Mutating a nanobody against a Pseudomonas AAA family ATPase

The target was an AAA family ATPase from Pseudomonas, possibly a single domain of it: MHIGIFGLSGAGKTTATKWLACNNLNYVAISASQLIKEYGGVIEYEKLGKKCISSNQDALVMAYEKFKSTHPNTLIELHSIIESEHDVVDIDIRILRELDIDAAFFIAIEPHELGRRRRSDVTKKRKIVCDSELKALQLRAIDVCQAALGDKLRIVDSVFAAAEIEKFITSTSRP

The starting nanobody, numbered sequentially and not by an antibody scheme, was: EVQLVESGGGLVQAGGSLRLSCVASGISSNLDSMAWYRQPPGNERDWVATIFGDGIVYADSVKGRFTVSRDNAKNTLYLQMNSLEPEDTATYYCWDMSSMIWGQGTLVTVSS

Predicted starting complex, target first:
């Protein structure tokens, strides 16, 4: 079972995937950013252009296919949009389909809380945007996932995300 | 201030039908990013259905029995529930993903 975990940067994807992997030992957590970096991609948001994004996404597809070949159950942290200092780019829906994931969850987070988390995080350089812009970005990011994944996608509130995803994992894990 | 108010819950016999309403106030959206959830007594919330844009997606357990619709003039989201079963007993919530606001819930009890 290969599960995609989507959400805006700062939405809690890493916290959820770590918790899920710790509580479901047959699952391995990995991030798209880590796979891209390991294959020579550029992951600093302020340096991302359309050419770098395209190259990174092709590398991601190849890297994840190799990762899946040795790990039968995976939780992959993904982005459906890339936010750089100068632009916001939708991930090509072809790329999201080519990842060949079985189920996907988009972790939706209250925009004010997301803004608070982003202002507190000094380790990432990205455009500071107001709550109304974060709301629009999140809806845009969900739309990309919906277009690519359709019935495989579930949108979950960040408050309940880990529990809801675990319920899905345990309901599909039969002896 | 965004508020969601569910209504239409109650006691119904197995095989019966109910229509739930979720009246939204204080939002300017066209009810195009909404979901229905349910929480059975003593259990976690279960996803029921999502409307996003023109797409509607249902949980397998309710597909073919439940139908989501909306009336944008009344700012109301509906859940038509047919062929009700005892396992459909739950508190039903609507959720607006744009505002991240949940309703207070309406109880549905399906008796055998």
């Amino acid at each position: 079972m290969h599960i995609g975990i989507f959400g805006l940067s700062g939405a809690g994807k890493t916290t959820a995937t770590k918790w899920l992997a710790c509580n479901n030992l047959n699952y391995v957590a990995i991030s798209a950013s880590q796979l891209i970096k390991e294959y020579g991609g550029v992951i600093e948001y302020e340096k991302l252009g359309k050419k770098c994004i395209s190259s990174n996404q092709d590398a991601l597809v190849m890297a994840y296919e190799k990762f899946k070949s040795t790990h039968p159950n995976t939780l992959i942290e993904l982005h459906s949009i890339i936010e750089s200092e100068h632009d916001v780019v939708d991930i090509d829906i072809r790329i999201l389909r080519e990842l060949d994931i079985d189920a996907a969850f988009f972790i939706a987070i209250e925009p004010h809380e997301l803004g608070r988390r982003r202002r507190s995080d000094v380790t990432k350089k990205r455009k500071i945007v107001c709550d109304s812009e974060l709301k629009a970005l999140q809806l845009r990011a969900i739309d990309v996932c919906q277009a690519a994944l359709g019935d495989k996608l579930r949108i979950v509130d960040s408050v309940f995300a880990a529990a809801e995803i675990e319920k899905f994992i345990t309901s599909t894990s039969r002896p | 201030e965004v508020q969601l108010v569910e209504s239409g819950g109650g006691l119904v016999q197995a095989g019966g039908s109910l229509r739930l309403s979720c009246v939204a106030s204080g939002i300017s959206s066209n009810l195009d990013s909404m979901a229905w959830y349910r929480q059975p007594p003593g259990n976690e919330r279960d996803w029921v259905a999502t409307i996003f844009g023109d797409g509607i997606v249902y949980a397998d357990s309710v597909k073919g029995r439940f139908t989501v619709s909306r009336d944008n003039a009344k700012n109301t989201l509906y859940l038509q529930m047919n062929s009700l079963e005892p396992e459909d007993t739950a508190t039903y919530y609507c959720w607006d993903m744009s505002s991240m606001i949940w309703g207070q819930g309406t109880l549905v009890t399906v008796s055998s």

All structures and outcomes came from computational prediction, and none was checked by experiment.

Step 1 introduced Phe52→Tyr, Val57→Tyr, Trp95→Gly and Ser98→Gln into the binder. In CDR2, Phe52 had rested against target Leu139, Ile142, Asp143 and Gln146, and Val57 against Asp151. In CDR3, Trp95 had covered target Ala108, Ile155, Val156 and Asp157, while Ser98 had grazed Lys135 and Leu139. Predicted binding was far weaker, leaving the starting design as the incumbent, the best so far. The variant could not be placed reliably. Losing the Trp95 ring was a plausible cause, though it was not isolated.

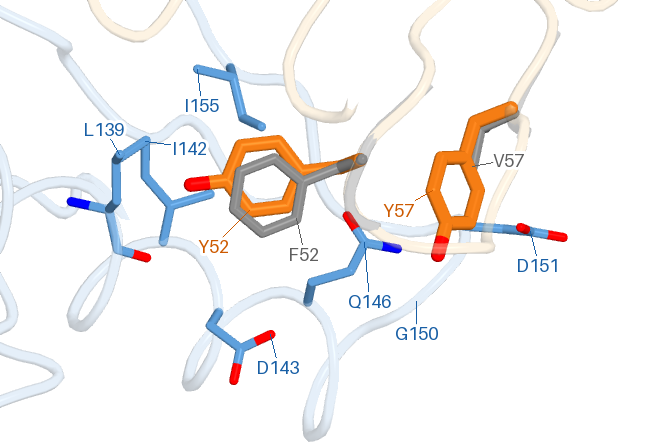
Phe52→Tyr and Val57→Tyr overlaid on the earlier pose, with old side chains gray, new ones orange, and target residues, including Asp143 and Asp151, blue. In every panel, a dashed line is a polar contact in that particular model; the description keeps to bonds found in a majority of the models.

Step 2 paired Phe52→Ile, facing the target helix from Leu139 to Gln146, with Ser99→Gly in CDR3, where serine had brushed target Lys135. Predicted affinity fell. Gly99 kept that faint contact, while Ile52 met Gln146 and Ile155 but lost Leu139, Ile142 and Asp143. The smaller side chain probably covered too little of the helix.

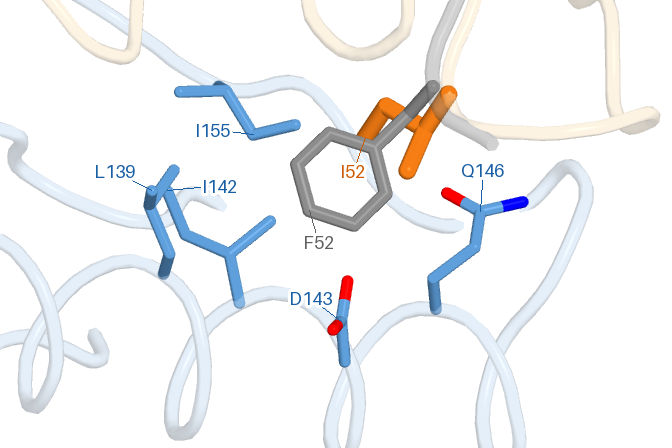
Phe52→Ile beside target Leu139, Ile142, Asp143, Gln146 and Ile155.

Step 3 made Leu31→Val and Ser99→Asp. Leu31, in CDR1, had no persistent target contact, and Ser99 had only just reached target Lys135. The pair was computed to be favorable and entered the incumbent. Val31 also lacked a steady partner, but Asp99 formed a salt bridge with Lys135, making charge pairing the likelier explanation.

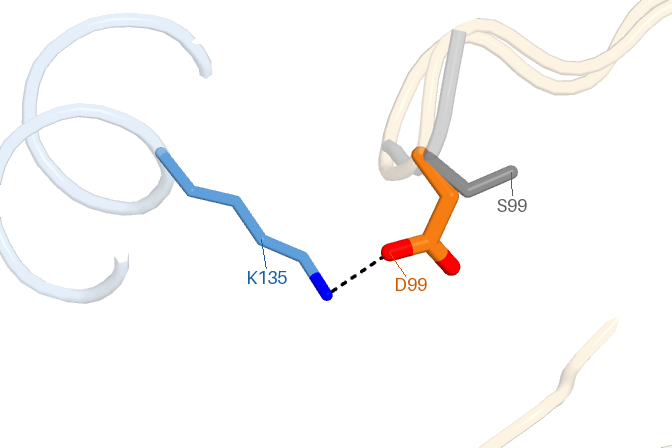
Ser99→Asp beside target Lys135.

Step 4 tried Thr50→Val and Met100→Val. Thr50, in CDR2, had grazed target Ile155, while Met100, in CDR3, had lain against Ala108, Ile109, Glu110 and Asp157. Predicted affinity fell sharply, and no dependable binding arrangement emerged. Removing a hydroxyl at 50 or shortening the side chain at 100 could have been responsible.

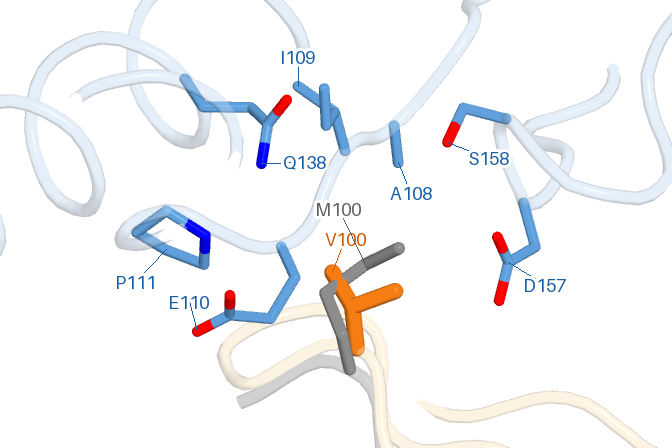
Met100→Val among target residues including Ala108, Ile109, Glu110 and Asp157.

Step 5 combined Phe52→Tyr with Ser98→Asn. In the incumbent, Phe52 touched the target helix and Ile155, and Ser98 leaned on target Leu139. The variant was far inferior by the score. Tyr52 hydrogen-bonded to Asp143 but lost Leu139, Asn98 only skimmed Lys135 and Leu139, and binder Trp102 gained contact with target Asp157. Poorer coverage of the hydrophobic Leu139 may have outweighed the gains.

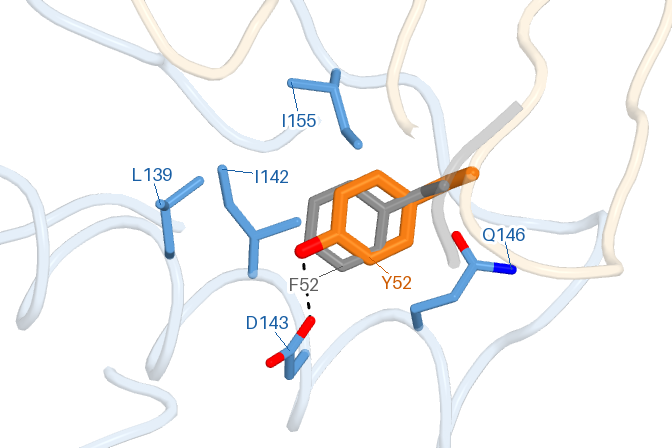
Phe52→Tyr with target Leu139, Ile142, Asp143, Gln146 and Ile155.

Step 6 made Met97→Tyr and Ser98→Asn in CDR3, where the old residues had contacted target Ile155 and Leu139, respectively. Predicted binding was much weaker, and the binder's placement was uncertain. A rigid ring may have fitted poorly where flexible methionine had sat, but Asn98, shared with the previous step, was also suspect.

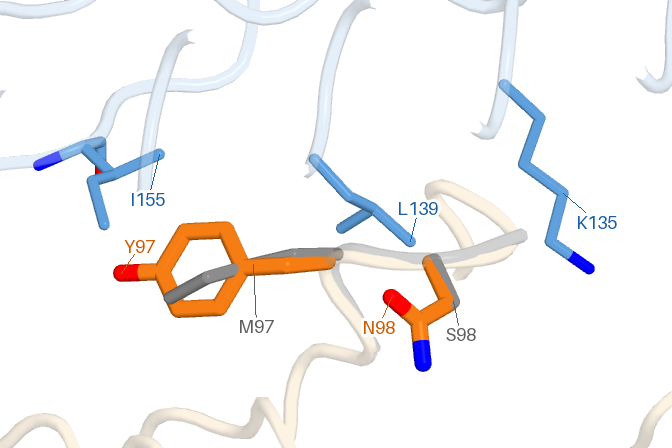
Met97→Tyr and Ser98→Asn overlaid on the earlier pose, near target Lys135, Leu139 and Ile155.

Step 7 tested Phe52→Leu alone, replacing the ring that spanned the target helix and Ile155. The mutation was computed to be unfavorable. Leu52 retained Ile142, Gln146 and Ile155 but gave up Leu139 and Asp143, suggesting that reach mattered here as well as hydrophobicity.

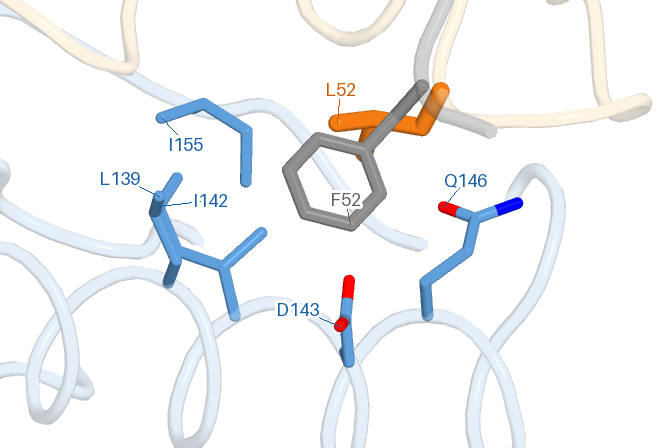
Phe52→Leu facing target Leu139, Ile142, Asp143, Gln146 and Ile155.

Step 8 tested Phe52→Trp alone, against the same helix and Ile155. Predicted affinity rose, and Trp52 joined the incumbent. It preserved all of phenylalanine's contacts and added a hydrogen bond to target Asp143. The indole probably suited this mixed surface by offering a broad face to the nonpolar side chains and an NH donor to the acid.

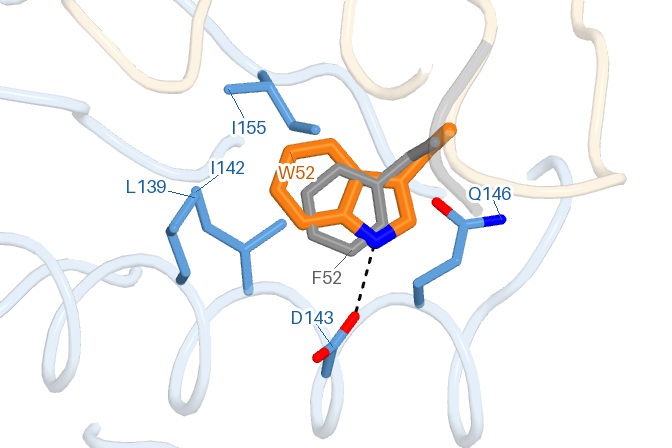
Phe52→Trp facing target Leu139, Ile142, Asp143, Gln146 and Ile155.

Step 9 brought together Trp52→Leu, Trp95→Leu, Met97→Leu and Ser98→Asp. On the target, Trp52 had engaged the helix and Ile155, Trp95 the strand from Ile155 to Asp157, and Met97 Ile155, while Ser98 had brushed Lys135 and Leu139. The combination was computed to be highly unfavorable. No trustworthy complex was available to explain this, although shrinking both tryptophans presumably removed much of the binding surface.

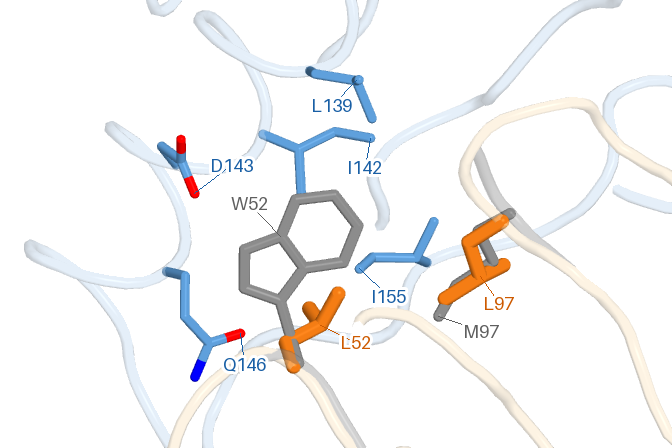
Trp52→Leu and Met97→Leu overlaid on the earlier pose, near target Leu139, Asp143 and Ile155.

Step 10 made Trp52→Tyr and Ser98→Glu, replacing the indole bonded to target Asp143 and the serine at the edge of Lys135 and Leu139. Predicted binding was weaker. Tyr52 kept the hydrogen bond but lost its close fit against Leu139 and Asp143, while Glu98 settled against Leu139. A charged side chain may have been a poor substitute for an aromatic ring beside that leucine.

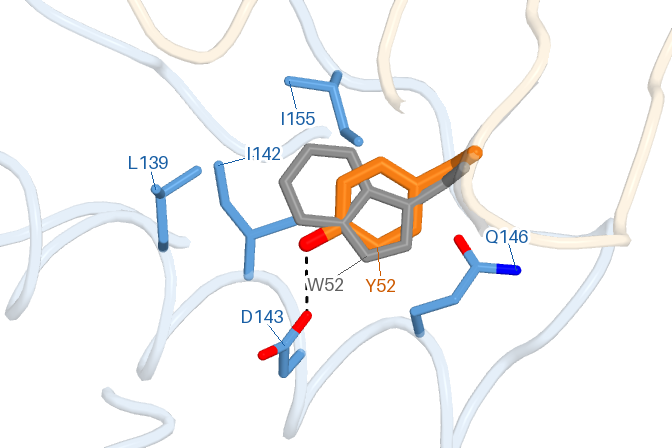
Trp52→Tyr beside target Leu139, Ile142, Asp143, Gln146 and Ile155.

Step 11 introduced only Met100→Ile, where methionine had touched target Ala108, Ile109, Glu110 and Asp157. Predicted affinity was essentially unchanged, so the incumbent kept Met100. Ile100 held all those partners except Asp157, implying that this particular contact contributed little.

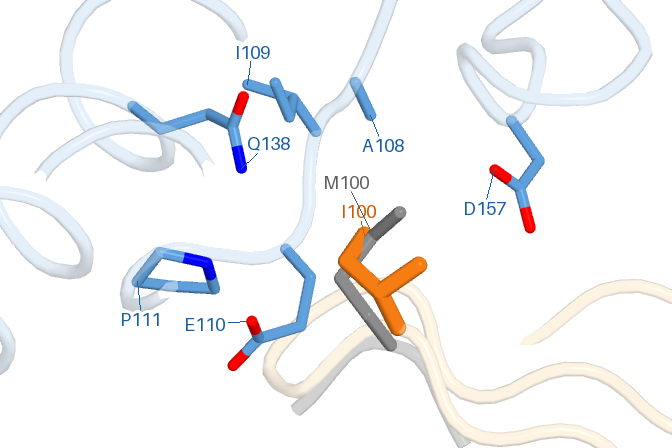
Met100→Ile among target residues including Ala108, Ile109, Glu110 and Asp157.

Step 12 combined Ser29→Ala, Met97→Ile, Ser98→Gly and Met100→Ile. Ser29, in CDR1, had lacked a steady partner. Met97 had met target Ile155, Ser98 had grazed Lys135 and Leu139, and Met100 had covered Ala108 through Glu110 and Asp157. The variant was superior by the score and became the incumbent. Ala29 still had no steady partner, Ile97 kept Ile155, Gly98 added a faint contact with target Pro111, and Ile100 again lost Asp157. Binder Asp99 now also nestled against Lys135. Glycine may have let the loop settle closer, but no single mutation could be credited.

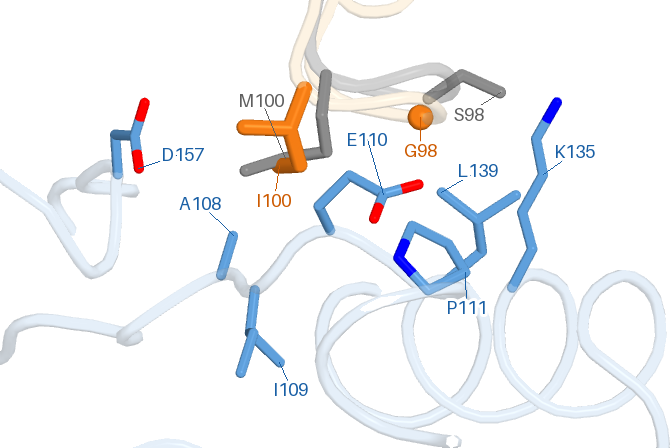
Met100→Ile and Ser98→Gly with target Ala108 through Pro111, Lys135, Leu139 and Asp157.

Step 13 tried Ser28→Gly, Trp52→Leu, Gly53→Asn and Val57→Thr. Ser28, in CDR1, had brushed target Lys135. Trp52 had covered the helix and bonded to Asp143, its neighbor Gly53 had made no lasting contact, and Val57 had touched target Asp151. Predicted binding was about the same, and the incumbent stayed. Gly28 had no steady contact, Thr57 kept Asp151, and Leu52 lost Leu139 and the hydrogen bond. However, Asn53 now bonded to Asp143, which may have compensated for the missing indole.

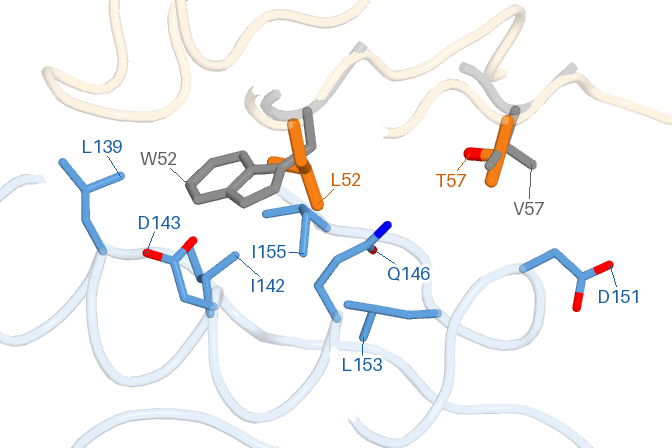
Trp52→Leu and Val57→Thr with target residues including Ile142, Asp143, Gln146 and Asp151.

Step 14 made Gly98→Phe alone, where glycine had lightly touched target Pro111, Lys135 and Leu139. Predicted affinity fell. Phe98 pressed against Lys135 and Leu139, while binder Asp99 lost its close packing with Lys135. The ring apparently gained its contacts at the expense of a more useful neighbor.

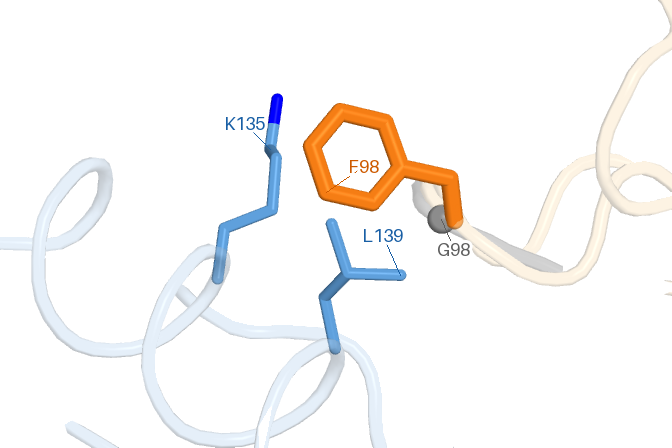
Gly98→Phe beside target Lys135 and Leu139.

Step 15 introduced Ser28→Asp, Thr50→Asp, Ile97→Val and Gly98→Asp. Ser28 had skimmed target Lys135, Thr50 had grazed Ile155, Ile97 had rested on Ile155, and Gly98 had bordered Pro111, Lys135 and Leu139. Predicted binding was far weaker, and the modelled complex was too uncertain to interpret. Possible causes included a charge beside hydrophobic Ile155 and repulsion between binder Asp98 and Asp99.

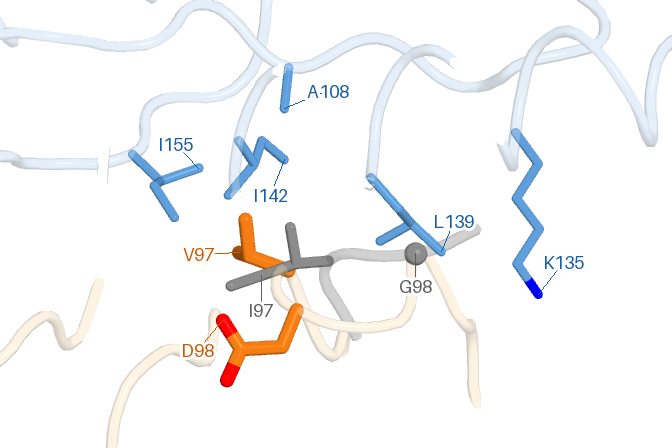
Ile97→Val and Gly98→Asp with target Ala108, Lys135, Leu139, Ile142 and Ile155.

The best design overall came from step 12, and its predicted binding was far stronger than that of the start. It carried Ser29→Ala, Leu31→Val, Phe52→Trp, Met97→Ile, Ser98→Gly, Ser99→Asp and Met100→Ile, and its interface was modelled with confidence.

Its sequence was: EVQLVESGGGLVQAGGSLRLSCVASGISANVDSMAWYRQPPGNERDWVATIWGDGIVYADSVKGRFTVSRDNAKNTLYLQMNSLEPEDTATYYCWDIGDIIWGQGTLVTVSS

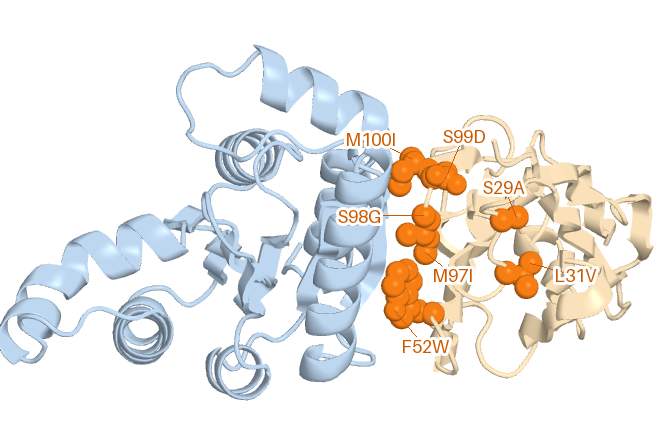
The whole final complex, with the target pale blue, the binder pale orange, and side chains differing from the start as orange spheres.

The predictions favored a binder that covered the target's hydrophobic residues while pairing with the charged ones nearby. At binder position 52 they preferred tryptophan, which spanned target Leu139, Ile142, Gln146 and Ile155 and hydrogen-bonded to Asp143. Leucine kept pace only in a variant where Asn53 supplied that bond. In CDR3, the favored combination was Trp95 and a nonpolar residue at 97 over the Ile155 strand, a small residue at 98, aspartate at 99 for target Lys135, and isoleucine or methionine at 100 against Ala108 through Glu110. Position 57 met target Asp151 with either valine or threonine.

The binder's framework also carried part of the modelled interface, though it was never varied. Tyr37 and Trp102 hydrogen-bonded to target Glu164 and Asp157, Asp46 formed a salt bridge with Lys167, and Arg45 and Trp47 lay against Phe160 and Arg154.

The predictions disfavored shrinking position 52 without compensation and placing phenylalanine at 98. Tyrosine at 52 or 97, larger polar residues at 98, valine at 100, and replacements of Thr50 or Trp95 also looked best avoided, although that evidence came only from combined mutations.